Client: What is the target, and where is its site?

Consultant: It is a response regulator receiver protein from Mucilaginibacter, possibly just one domain. The site is a largely hydrophobic helical surface with acidic residues and an adjoining loop.

Client: The target sequence is: MIDQPFLTLIIYMGRKRILIVEDDAFIVDALSMVLEEQGFDVSSSVDGEIFQSPIIEHPDLILLDIRLSGTDRRDICKWLKAHPDMKHIPVILISGNRDIQKIHEECGANDYIVKPFELDDLLNKVNLFTAN

My starting minibinder, of 76 residues, is: MARRKSPADLTPLERRQRRVMRAAKRIYERLKARDPNSPASRAIRLELARLMLSVLMSGELEEPIAELEEYLREIP

Co-folded model of the target and the binder:
């Protein structure tokens, strides 16, 4: 009979982690519901404050909404890509800003999606970057 | 005196979007607050989340709005 600790460990190894950086709590909650149904573990940060602390378990993907108030999300993306322990983590930018292509080139994000977009297009990008 | 609209005069589609989103959010939050763990509550909230995100992300298209409106008529 398989020991319960062993079964628990197998379950942990199978779930990809998504970090959402977004200040609209409703959008975070709705998107988390959708992503959790897709089999992801989801966490969130309002303005990048989570990166101010030691990160023990890194996300497999970061969804970064550029339009957050209080903190320039370009600086967050640049910091992530300069950080030795974090630069390998895929970052997808989400923005309604027509300058997103320029921002993407400057900050080194792995991809971007510009509003308006179909929800399925976002989910397809998430699946692409978490396939491994 | 006529009731003042928002500073950005809304199109009929934009007003319809705001109305359906407000109604959907109200139901979503009520289910989350009062019955977060039941399978029925989770199923309704998941479908509302998908439909609301489609409305928000699609840039004011009629089809996502109509789908959300129809779903709201079907739930209790």
């Amino acid at each position: 009979m398989i020991d319960q600790p062993f079964l628990t460990l197998i379950i942990y190894m199978g779930r990809k982690r998504i970090l959402i950086v977004e200040d609209d709590a409703f959008i975070v909650d709705a998107l988390s519901m959708v992503l959790e149904e897709q089999g992801f573990d989801v966490s969130s940060s309002v303005d990048g404050e989570i990166f101010q602390s030691p990160i023990i378990e890194h996300p497999d993907l970061i969804l970064l909404d550029i339009r957050l108030s209080g903190t320039d999300r370009r600086d967050i993306c640049k910091w992530l890509k300069a950080h030795p322990d974090m630069k390998h983590i895929p970052v997808i930018l989400i923005s309604g800003n027509r300058d997103i292509q320029k921002i993407h080139e400057e900050c080194g994000a792995n991809d971007y999606i510009v509003k308006p977009f179909e929800l399925d297009d976002l989910l397809n990008k998430v699946n692409l970057f978490t396939a491994n | 005196m006529a009731r003042r609209k928002s500073p950005a005069d809304l199109t009929p589609l934009e007003r319809r979007q705001r109305r359906v989103m407000r109604a959907a959010k109200r139901i979503y939050e009520r289910l989350k607050a009062r019955d977060p763990n039941s399978p029925a509550s989770r199923a309704i909230r998941l479908e509302l989340a998908r439909l609301m995100l489609s409305v928000l992300m699609s840039g004011e298209l009629e089809e996502p709005i109509a789908e959300l409106e129809e779903y709201l008529r079907e739930i209790p």

Consultant: The binder meets the site with its first two helices. All structures and effects here are computed, with no lab measurement behind them.

Client: Say what L46G+A49L does to the interaction with the target.

Consultant: It is predicted to loosen it. In helix 2, Leu46 covers target Met33, Val34 and Glu37, contacts that glycine gives up. Leu49 reaches Met33 and Val34 instead of Ala30, but the pose shifts, so the relocated bulk seems a poor substitute.

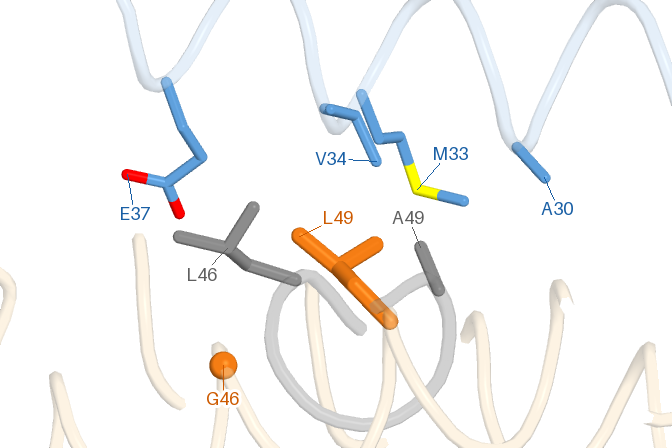
L46G and A49L beside target Ala30, Met33, Val34 and Glu37, with old side chains gray, new ones orange and target residues blue. Here and below, any dashes link polar atoms that lie close in one sampled model; the text counts only contacts that most of the models share.

Client: Is binding worse or better with K32T+R45L+L56N?

Consultant: Worse, by prediction. Leu45 keeps arginine's contact with target Met33, and Asn56 settles against target Ile27. However, helix 1 loses Lys32's salt bridge and Tyr28's hydrogen bond to target Asp29, a plausible cost.

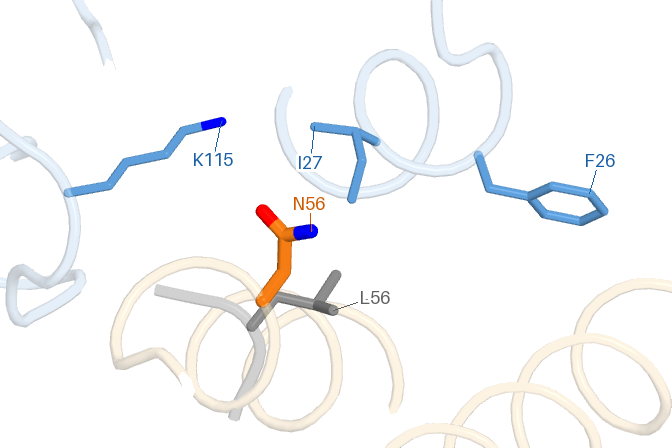
L56N near target Phe26, Ile27 and Lys115.

Client: Can you tell me how binding shifts, if at all, with E29Q+L53K?

Consultant: Predicted binding shifts sharply downward, with a different pose. Gln29 removes a like charge near target Asp29, but Leu53 sits among target Ala30, Leu31 and Leu119. Lysine leaves the first two and hydrogen-bonds to the target's Phe117 backbone; its charge probably suits this greasy patch badly.

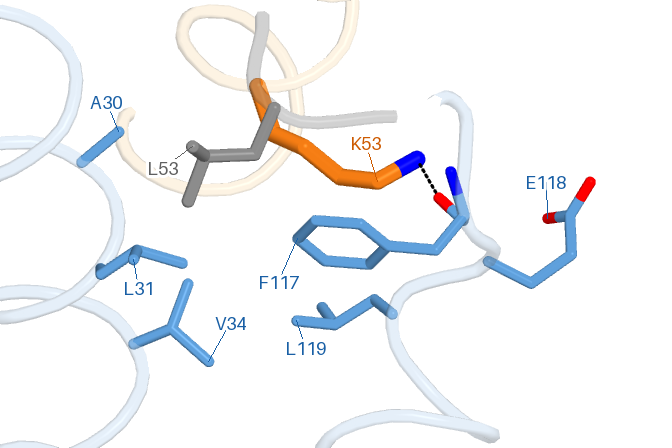
L53K among target Ala30, Leu31, Val34, Phe117 and Leu119.

Client: Evaluate Y28F+R50H: better binder, worse binder, or equivalent?

Consultant: A much worse binder, as modelled. Phe28 still touches target Phe26 and Asp29 but lacks the hydroxyl that bonds to Asp29. His50 presses on target Val34 and Leu119, which arginine only grazes. Either change could be responsible.

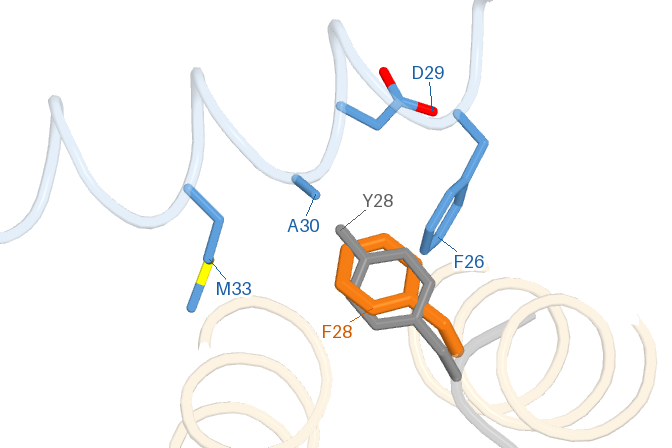
Y28F near target Phe26, Asp29, Ala30 and Met33.

Client: Would you expect Y28R+K32M+L61R to loosen the binder's hold?

Consultant: Yes, the predicted hold loosens greatly. Positions 28 and 32 both lose steady contact, leaving target Asp29 without those partners. In a binder loop, Arg61 also brings positive charge near target Arg67.

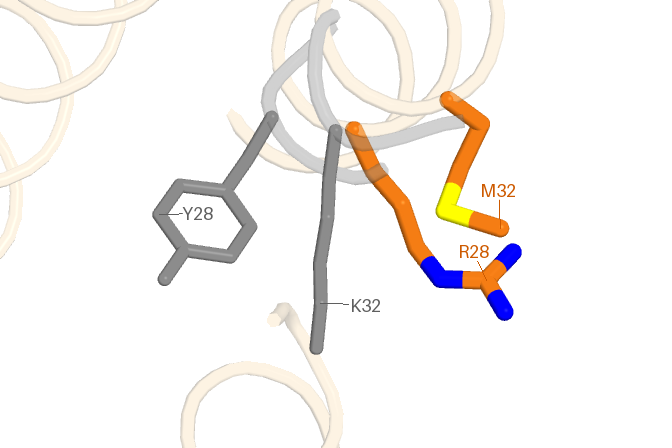
Y28R and K32M, with the old binder laid onto the new pose and no target residue close enough to draw.

Client: What does K25F+G59L do to the interaction?

Consultant: It loosens it greatly in the model. Phe25 touches target Phe26, as lysine does, and Leu59 adds contact with target Lys115 and Pro116. The contacts don't explain the drop, though the binder's loop may need glycine's flexibility.

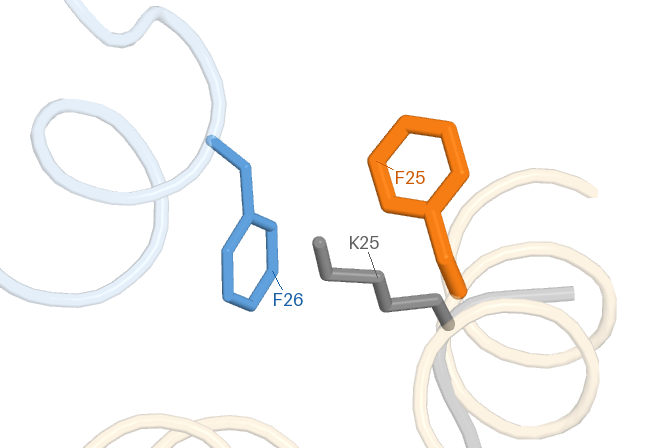
K25F beside target Phe26.

Client: Is binding worse or better with K32E+L61Q?

Consultant: Far worse, as predicted. Position 61 makes no steady contact either way. Glu32 replaces target Asp29's salt-bridge partner with a like charge, and Tyr28 also lets go of Asp29, suggesting that the reversal unsettles helix 1's grip.

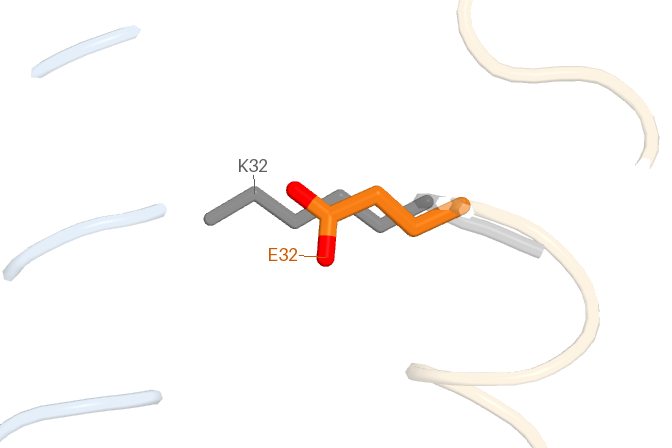
K32E, with the old binder laid onto the new pose and no target residue close enough to draw.

Client: How does binding shift, if at all, with A49Y+S58K?

Consultant: Computed binding shifts far downward. Ala49 lies against target Ala30; tyrosine also reaches target Phe26 and Leu119, while Lys58 loses serine's faint loop contacts. The pose moves and binder Leu53 leaves Ala30, so the ring may be too large here.

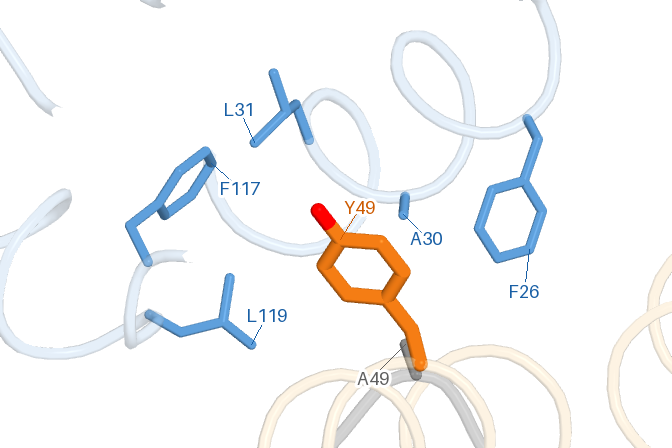
A49Y near target Phe26, Ala30, Leu31, Phe117 and Leu119, with the old binder laid onto the new pose.

Client: Evaluate R3A+E29Y: better, worse, or equivalent?

Consultant: A better binder, by prediction. Position 3 makes no steady contact. Tyr29 removes the like charge beside target Asp29 and meets target Phe26, which binder Met21 now touches too. Trading repulsion for aromatic contact is the likely benefit, though it isn't isolated. Both changes enter the parent sequence.

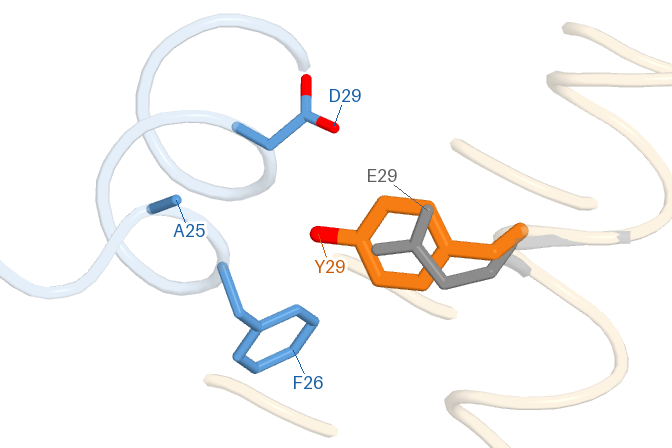
E29Y beside target Ala25, Phe26 and Asp29.

Client: Would you expect L53Q+L56I to loosen the hold?

Consultant: Yes, I expect a much looser hold. Gln53 exchanges leucine's hydrophobic contacts for a hydrogen bond to the target's Phe117 backbone, and Ile56 leaves target Phe26. The pose shifts and binder Met57 loses its backbone bond to Phe117. As with lysine, a polar group seems ill suited to position 53.

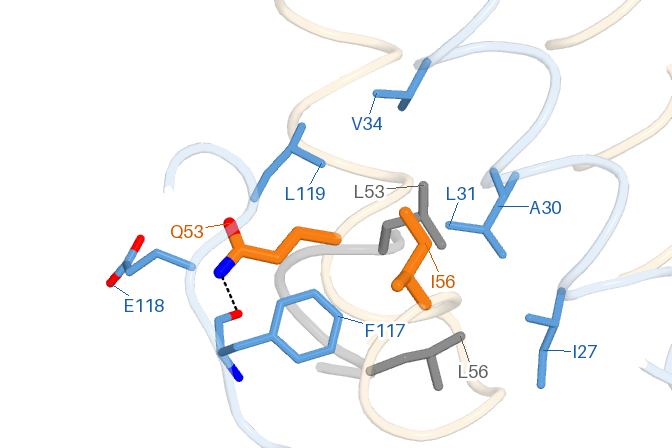
L53Q and L56I near target Ile27, Ala30, Leu31, Val34, Phe117 and Leu119.

Client: Say what M21K+K25Y does to the interaction.

Consultant: It loosens the predicted interaction greatly. Both positions still touch target Phe26, and Lys21 gains a salt bridge to target Asp24. But binder Tyr29 loses Phe26 and Lys32 loses its bridge to target Asp29, perhaps because another ring crowds helix 1.

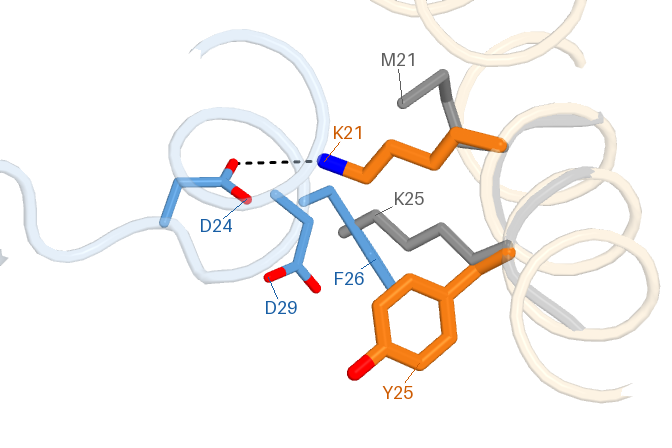
M21K and K25Y near target Asp24, Phe26 and Asp29, with the old binder laid onto the new pose.

Client: Is binding worse or better with Y28F+M57L?

Consultant: Neither; predicted binding is about unchanged, and the parent sequence stays. Tyr28 no longer hydrogen-bonds to target Asp29 in this parent, so its hydroxyl may be expendable. Leu57 adds target Leu119 and keeps the bond to target Phe117, which uses only backbone atoms.

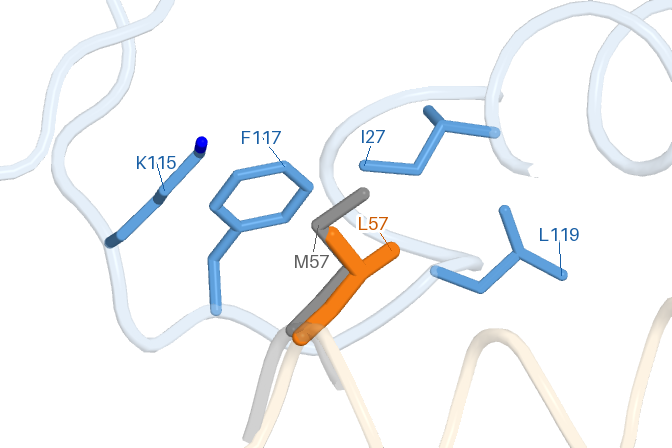
M57L near target Ile27, Lys115, Phe117 and Leu119.

Client: Can you tell me how binding shifts with L46G+S58K?

Consultant: It shifts downward in the model. Gly46 abandons target Met33 and Val34, and Lys58 only brushes target Glu118. The pose moves and binder Tyr29 leaves target Phe26, suggesting that Leu46 helps position the whole binder.

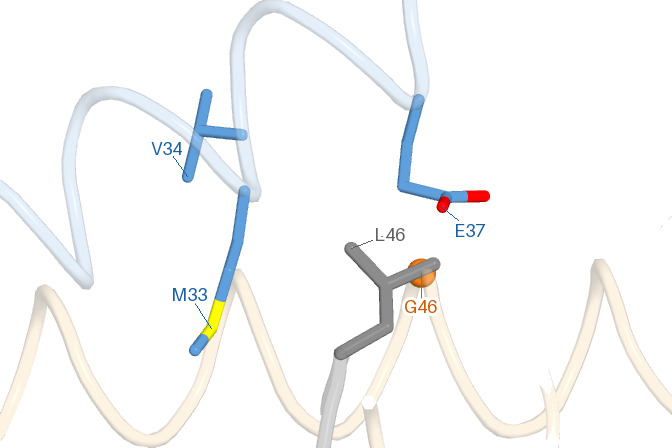
L46G beside target Met33, Val34 and Glu37.

Client: Evaluate R42I+L46Q: better, worse, or equivalent?

Consultant: Worse, as computed. Position 42 is marginal with either residue. Gln46 keeps target Glu37 but loses Met33 and Val34, and the pose shifts again. Length without hydrophobic character seems insufficient.

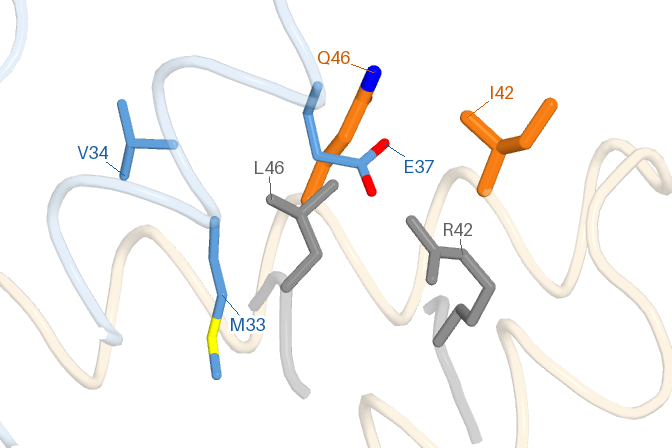
R42I and L46Q near target Met33, Val34 and Glu37.

Client: Would you expect Q17R+L46R+L61N to loosen the hold?

Consultant: Yes, greatly, by prediction. Positions 17 and 61 make no steady contact before or after. Arg46 touches target Met33 and Glu37 but loses Val34 and forms no salt bridge. That fits a preference for leucine, without explaining so large a drop.

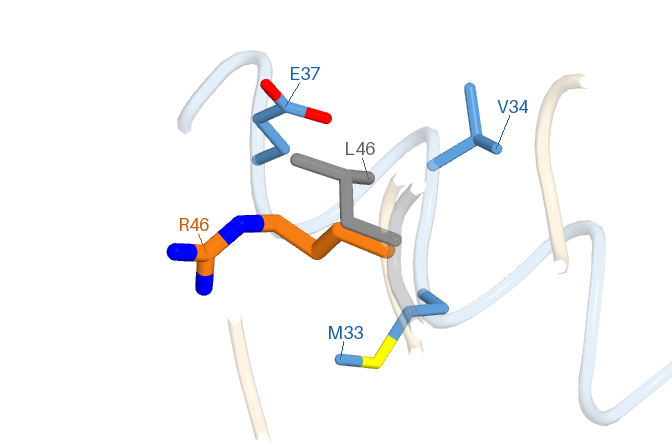
L46R beside target Met33, Val34 and Glu37.

Client: Say what Y28F+S38D+M52S does to the interaction.

Consultant: It is predicted to tighten it. Phe28 extends from target Asp29 to Phe26 and Met33. Ser52 still touches Phe26, and position 38 makes no steady contact. The smaller serine may give the rings room, but no change earns sole credit, and Y28F brings no gain in its other combinations. All three are carried forward.

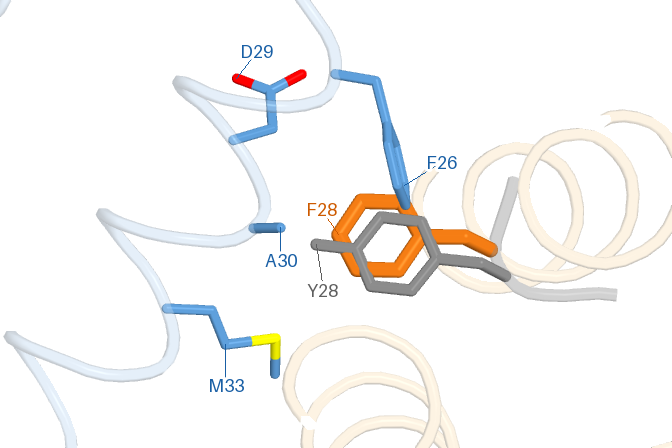
Y28F among target Phe26, Asp29, Ala30 and Met33.

Client: Which design is best overall?

Consultant: This one, carrying R3A+Y28F+E29Y+S38D+M52S. It is predicted to bind far better than the start, with a confidently modelled interface.

Its sequence is: MAARKSPADLTPLERRQRRVMRAAKRIFYRLKARDPNDPASRAIRLELARLSLSVLMSGELEEPIAELEEYLREIP

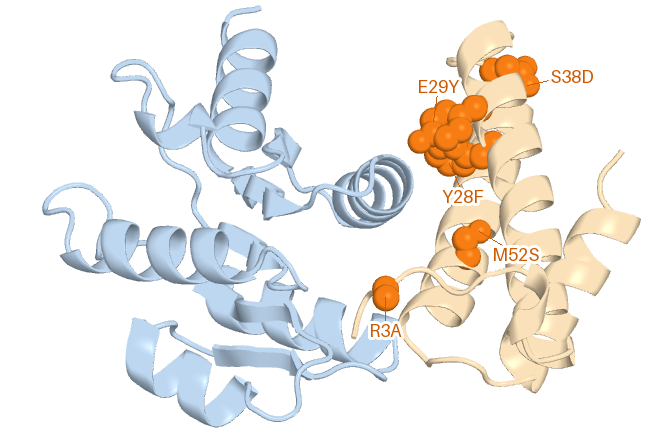
The final complex, with the target pale blue, the binder pale orange and side chains that differ from the start as orange spheres.

Client: So what does this target want from a binder?

Consultant: The predictions favor surrounding target Phe26 with binder Met21, Lys25, Phe28, Tyr29, Ser52 and Leu56, and meeting target Asp29 with Lys32's positive charge and Tyr29's hydroxyl. On helix 2, they favor leucine at 46 over target Met33 and Val34, a small residue at 49, and leucine at 53 against target Ala30, Leu31 and Leu119. Methionine or leucine serves at 57, whose backbone bonds to target Phe117.

Since every variant combines changes, the warnings are inferences: avoid acids facing target Asp29, polar residues at 46 or 53, glycine at 46, rings at 25 and bulk at 49.